# A nanobody interface with an inhibitor I9 domain

A glutamate lies beside a tyrosine on one strand of the target, an inhibitor I9 domain-containing protein from Agaricomycetes, placing a negative charge next to an aromatic surface. The steps below follow replacements in a nanobody (VHH) directed at this site. Every structure and effect described is predicted, and none rests on a binding measurement.

Target sequence: MSGKYIVVFKDHASQDQINDYVNQVTNNGGEVTQHYDTVLKGFAAEMPDHLLTSFQASDIIEYVEPDSIVTTQQ

Starting nanobody: QVQLQESGGGLVQAGGSLRLSCAGSGRLSDYYRVAWFRQAPGKEREFVSSINMATGAPVYRDSVKGRFTIARDNAANAVYLQMNSLKPEDTAVYYCAAITLPPDTAYWGQGTQVTVSS

Residues are numbered sequentially along each chain, not by an antibody scheme, and belong to the binder unless marked as the target's. Initially, Y32 and R33 of CDR1 and N52 of CDR2 converge on that glutamate, target E65. CDR3 covers a largely hydrophobic patch comprising target I6, Y36, V39, L40 and I69, while framework R61 and D62 form salt bridges with target D11 and K10, respectively. Each step modifies the current lead, the best design so far.

## The target's strands and the loops facing them

Step 1 combines R33N and V59Y. Once they are made, the binder is predicted to grip the target more loosely than the starting design does. R33 rests against target Y63 and forms a salt bridge with target E65, whereas asparagine offers only a hydrogen bond to the glutamate. Y59 adds contact with target E65, but R61 loses its salt bridge. Poorer charge pairing may outweigh the added packing.

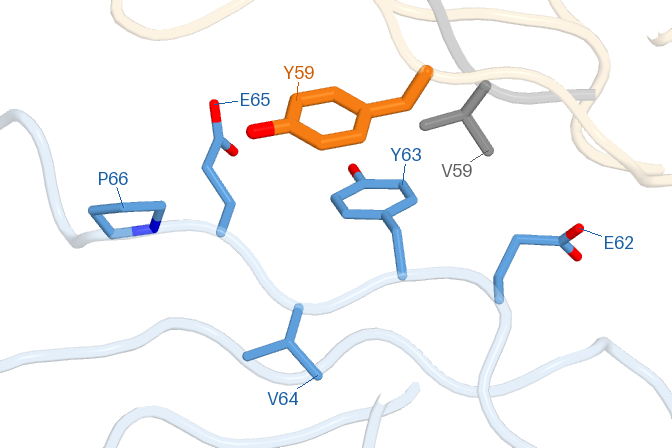
V59Y is shown near target Y63 and E65, with the old side chain in gray, the new in orange and target residues in blue. Throughout, dashed lines are the polar contacts of just the one model drawn; the discussion ignores those that don't recur across predictions.

Step 2 pairs Y32L with L101R. Next to the current lead, this variant is expected to bind far worse. Y32 lies against target I6 and E65 and hydrogen-bonds to target Y63 and E65, while L101 contacts target I6 and I69. The variant cannot be placed reliably, but leucine lacks the hydroxyl, and arginine would bring charge to a hydrophobic surface.

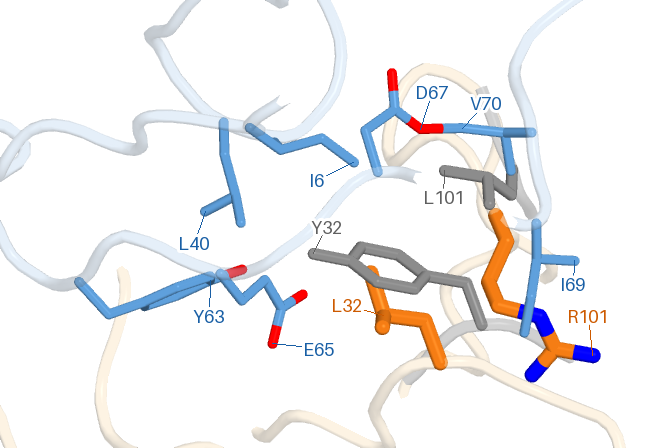
Y32L and L101R appear with target I6, Y63, E65 and I69.

Step 3 examines R33K with S50A. Modelled binding is greatly diminished by them. S50 has no stable target contact, which casts suspicion on position 33: lysine keeps the charge but lacks the flat guanidinium group suited to target Y63 and E65. Without a dependable structure, neither replacement can be singled out.

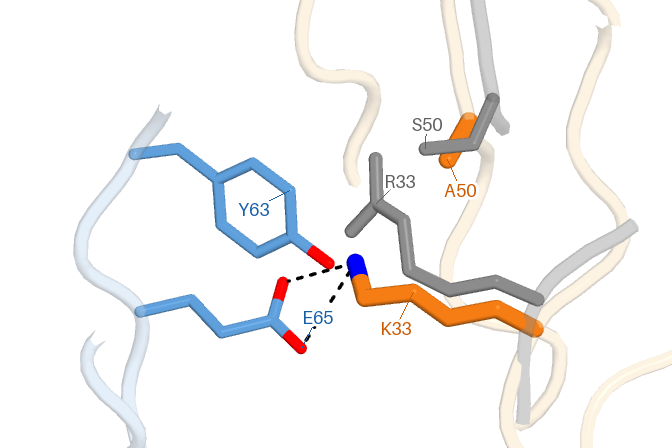
R33K and S50A appear with target Y63 and E65.

Step 4 introduces Y32L and D104G, and the direction of predicted binding is steeply downward. No reliable arrangement emerges. Y32L is common to this step and step 2, although glycine may also loosen the loop where the D104 backbone hydrogen-bonds to target T38.

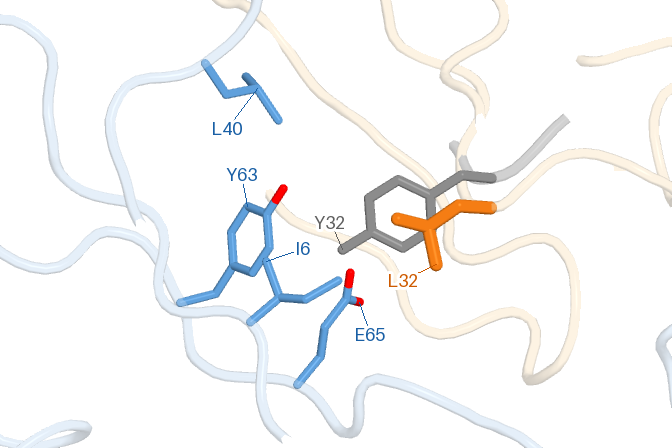
Y32L is drawn among target I6, L40, Y63 and E65.

## CDR2 and neighbouring CDR1

Step 5 makes the single replacement P58L, which in silico should raise affinity for the target. Neither residue touches the target consistently, so the contacts do not explain the gain. Removing proline may relax the backbone next to V59. This variant becomes the current lead, and L58 is carried forward.

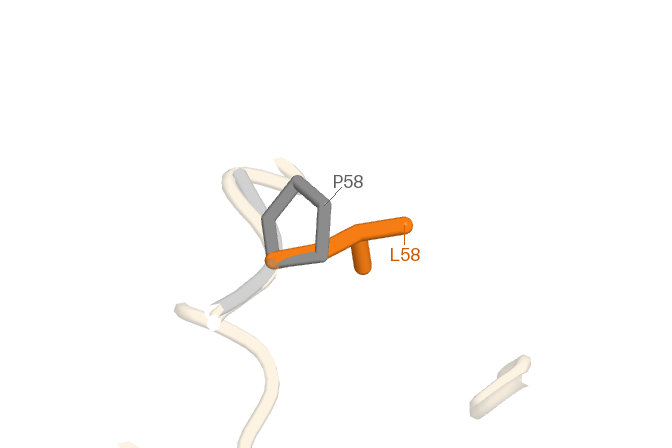
P58L is shown with no target residue close enough to draw.

In step 6, binding after Y32V is predicted to be sharply reduced. Valine only grazes target E65, giving up the tyrosine's packing and hydrogen bonds, and target L40 exchanges I99 and P103 for framework F37. Because the replacement is made alone, it suggests that a short, nonpolar side chain is poorly suited to facing the glutamate.

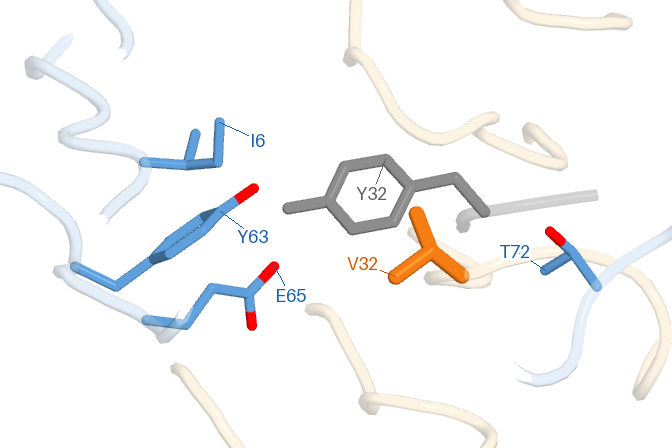
Y32V appears with target I6, Y63, E65 and T72.

Step 7 combines Y32K and N52K. With both in place, the binder is expected to hold the target far more loosely than the current lead does. K32 forms a salt bridge with target E65, but the ring's contacts disappear, and K52 merely brushes target E65 and P66 where asparagine makes a hydrogen bond. D104 also loses its bond to target T38. Complementary charge alone appears insufficient.

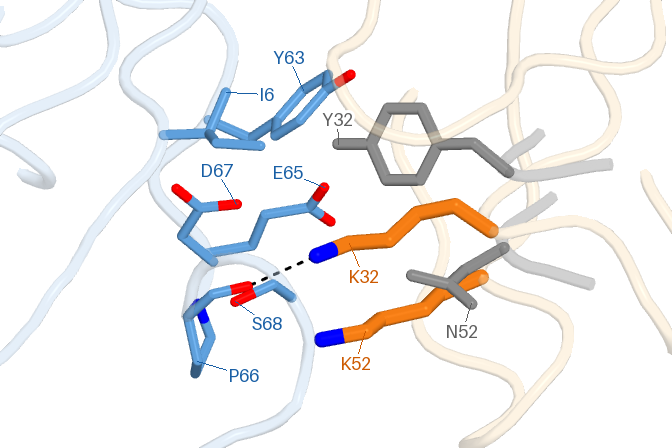
Y32K and N52K appear with target Y63, E65 and P66.

## CDR3 and the adjoining strand contacts

Step 8 pairs D104E with T105L. Beside the current lead, the variant is computed to bind about equally well. E104 retains the backbone hydrogen bond to target T38 and adds packing against target Y36, while position 105 still only skims target V39. A bond made through the backbone plausibly tolerates a longer side chain. Neither replacement is kept.

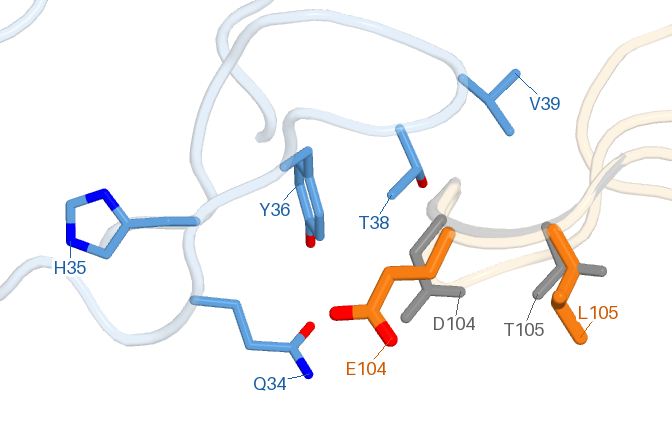
D104E and T105L are drawn beside target Y36, T38 and V39.

Step 9 examines V59M with T105M. Predicted binding is strongly diminished. M59 lies against target E62 and Y63 as valine does, and M105 remains marginal to target V39. Elsewhere, I99 loses target L40, though E46 and D62 move clear of like charges. These modest changes do not account for so large a decline.

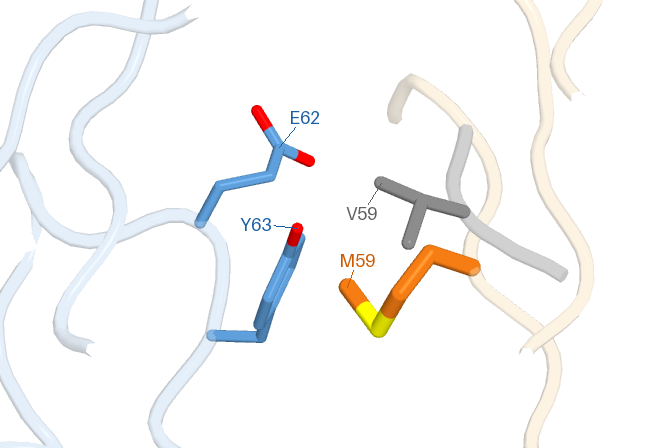
V59M appears with target E62 and Y63.

Step 10 introduces L101V and D104M, and predicted binding moves in neither direction appreciably. In the current lead, L101 only grazes target I6 and D67; valine instead meets target Y36. M104 trades the backbone hydrogen bond for packing against target Y36, V39 and L40, while P102 and P103 lose contacts. Gains and losses may cancel, and the lead is unchanged.

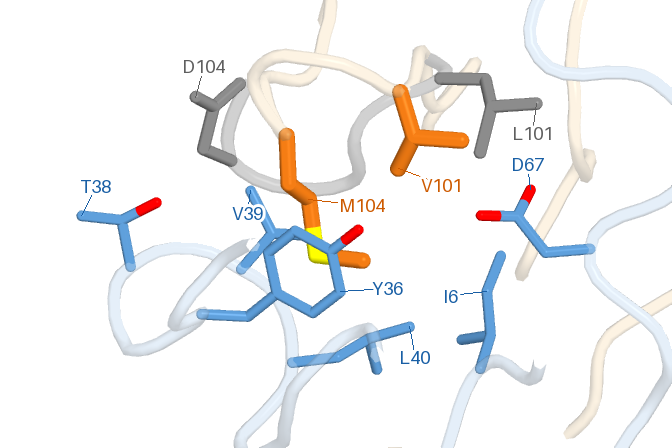
D104M and L101V are shown among target Y36, T38, V39 and L40.

Step 11 joins Y32Q to P102V, which in silico should lower affinity. The binder shifts on the target: Q32 hydrogen-bonds to the backbone of target V70 instead of engaging target Y63 and E65, and V102 loses the proline's contact with target Y36. The new arrangement seems not to repay these losses.

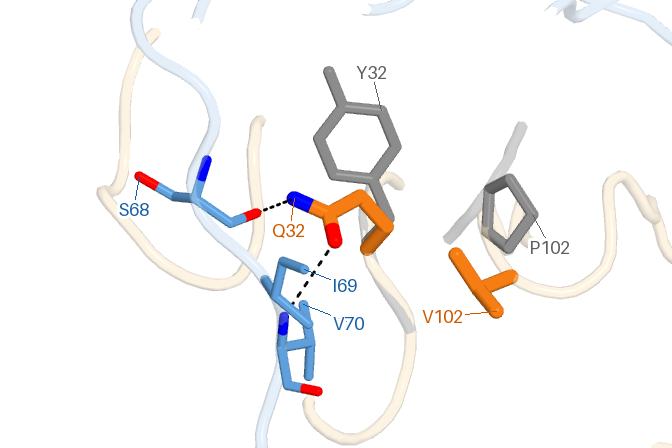
Y32Q and P102V appear near target S68, I69 and V70, with the old binder laid onto the new pose.

## Position 33 with positions 99 and 59

In step 12, modelled binding after R33Y and I99L is greatly reduced. Tyrosine cannot reproduce the salt bridge to target E65, and leucine alters the shape that I99 presents to target V39 and L40. Either could matter, but the complex is too uncertain to interpret.

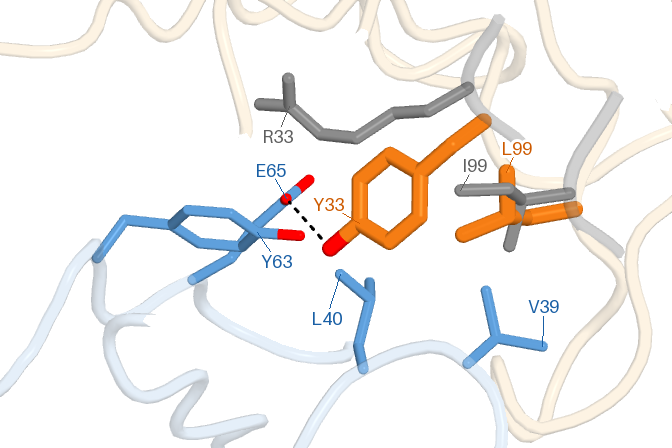
R33Y and I99L appear with target V39, L40, Y63 and E65.

Step 13 combines R33P and I99N. Once they are made, the predicted grip is far looser than the current lead's, and the binder's placement is unresolved. Proline removes the charge facing target E65 and constrains the backbone, while asparagine is probably a poor partner for nonpolar target V39 and L40.

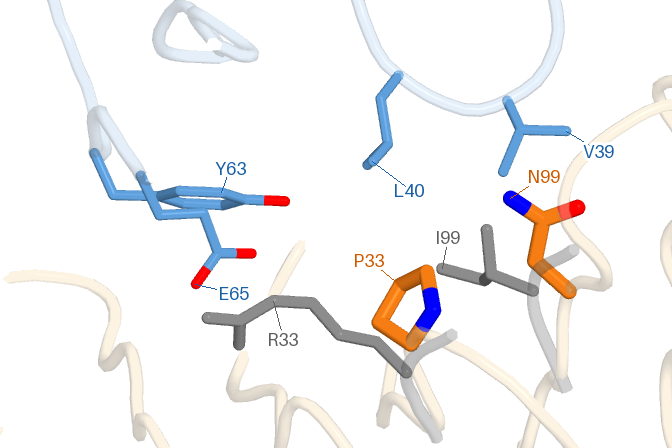
I99N and R33P appear with target V39, L40, Y63 and E65, with the variant laid onto the earlier design's pose.

Step 14 pairs R33L with V59F. Compared with the current lead, this variant is expected to bind far worse. L33 makes only glancing contacts and no salt bridge, and Y32 loses its hydrogen bond to target Y63. F59 covers target Y63 and E65, but as in step 1, an aromatic residue here apparently cannot compensate for removing the arginine.

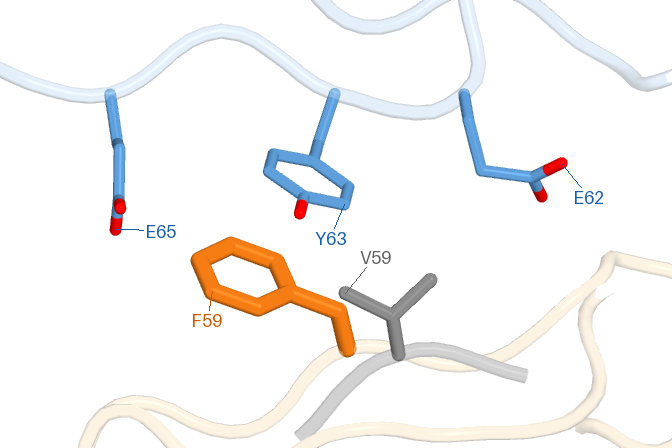
V59F is drawn beside target E62, Y63 and E65.

## The CDR loops around target E65 and Y36

Step 15 examines Y32N with M53E. Computed binding is enhanced by them. N32 gives up the ring's packing but keeps a hydrogen bond to target E65, which may distinguish it from the earlier replacements at this position. Position 53 has no stable contact before or after. P103 gains target I6 and D104 gains target Y36, while target L40 passes from I99 and P103 to F37. Credit cannot be divided, and both replacements enter the current lead.

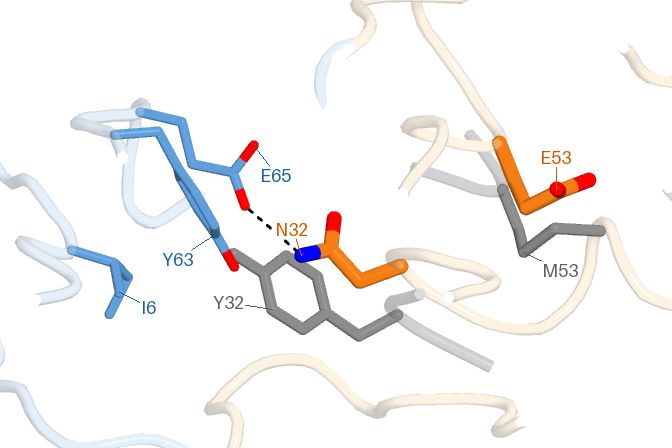
Y32N and M53E appear with target I6, Y63 and E65.

Step 16 introduces N32Y and P103N, and the direction of predicted binding is upward. The restored tyrosine recovers its packing and its hydrogen bond to target Y63. N103 gives up the proline's contacts with target I6 and Y36, but L101 now reaches target Y36 and L40, and P102 moves to target Q34. D104 loses its own backbone bond to target T38 and instead hydrogen-bonds to the backbone of target D37 through L40. The ring, the rearranged CDR3 or both may be responsible, and both replacements are carried forward.

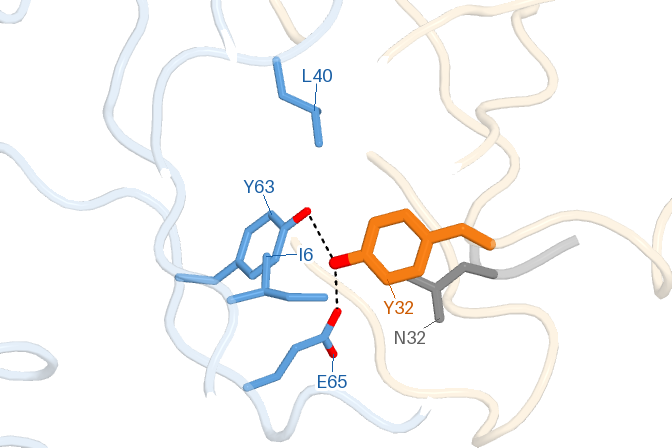
N32Y is shown among target I6, L40, Y63 and E65.

Step 17 joins I99V to L101M, which in silico should lower affinity substantially. V99 still meets target V39 and L40, and M101 keeps target Y36 and L40. However, position 101 loses target I69, and P102 loses target Q34. The patch seems to demand a particular shape as well as hydrophobicity.

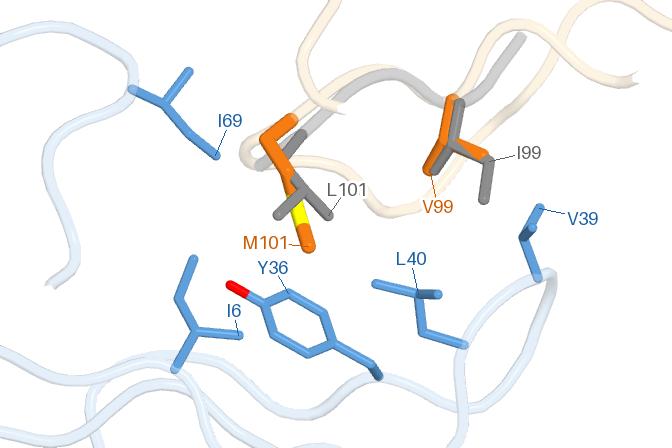
L101M and I99V appear with target Y36, V39, L40 and I69.

In step 18, predicted binding after N52R is essentially unchanged. Arginine replaces the hydrogen bond to target E65 with packing and a salt bridge, and also bonds to the backbone of target P66 and D67. The cost of ordering and desolvating a long, charged side chain may offset these additions. N52 is retained.

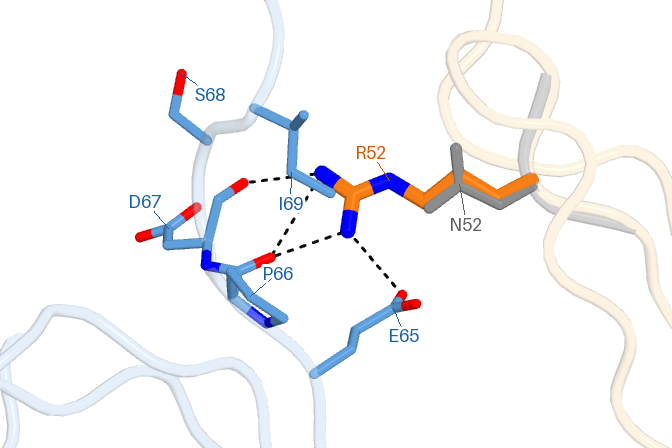
N52R is drawn beside target E65, P66 and D67.

## The interface as a whole

The best design is that of step 16. It carries M53E, P58L and P103N and is predicted to bind far better than the starting nanobody, with a confidently modelled interface. None of these three residues contacts the target steadily, so their influence is presumably indirect.

Final nanobody: QVQLQESGGGLVQAGGSLRLSCAGSGRLSDYYRVAWFRQAPGKEREFVSSINEATGALVYRDSVKGRFTIARDNAANAVYLQMNSLKPEDTAVYYCAAITLPNDTAYWGQGTQVTVSS

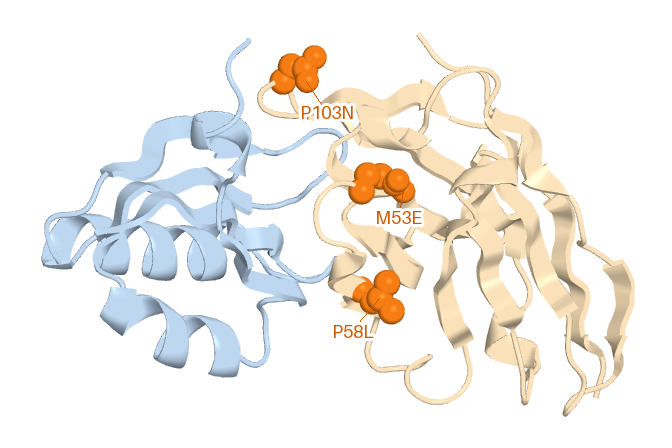
The whole final complex is shown with the target in pale blue, the binder in pale orange and the side chains changed by M53E, P58L and P103N as orange spheres.

The predictions favor a binder that meets target Y63 and E65 with well-placed polar groups. Arginine at 33 supplies both packing and charge; every variant lacking it fares worse, though each also carries a second replacement. Position 32 favors a hydrogen-bond donor that reaches target E65, namely tyrosine or, alongside M53E, asparagine. Position 52 accepts asparagine or arginine, and V59 provides compact packing. Framework F47, R61 and D62 complete this side against target K10, D11 and E62.

On the hydrophobic patch, the favored arrangement has I99, L101 and A106 covering target Y36, V39, L40 and I69, with P102 against target Q34 and D104 bonded to the neighbouring target loop. Position 104 tolerates glutamate or methionine in the pairs tried on an earlier lead.

The predictions discourage valine at 32 and, on the evidence of paired replacements, leucine, lysine or glutamine there, bulkier residues at 59, departures from isoleucine at 99, and arginine or methionine at 101. Additional contacts do not reliably improve predicted binding, and positions just outside the contact surface, such as 58, deserve attention alongside those within it.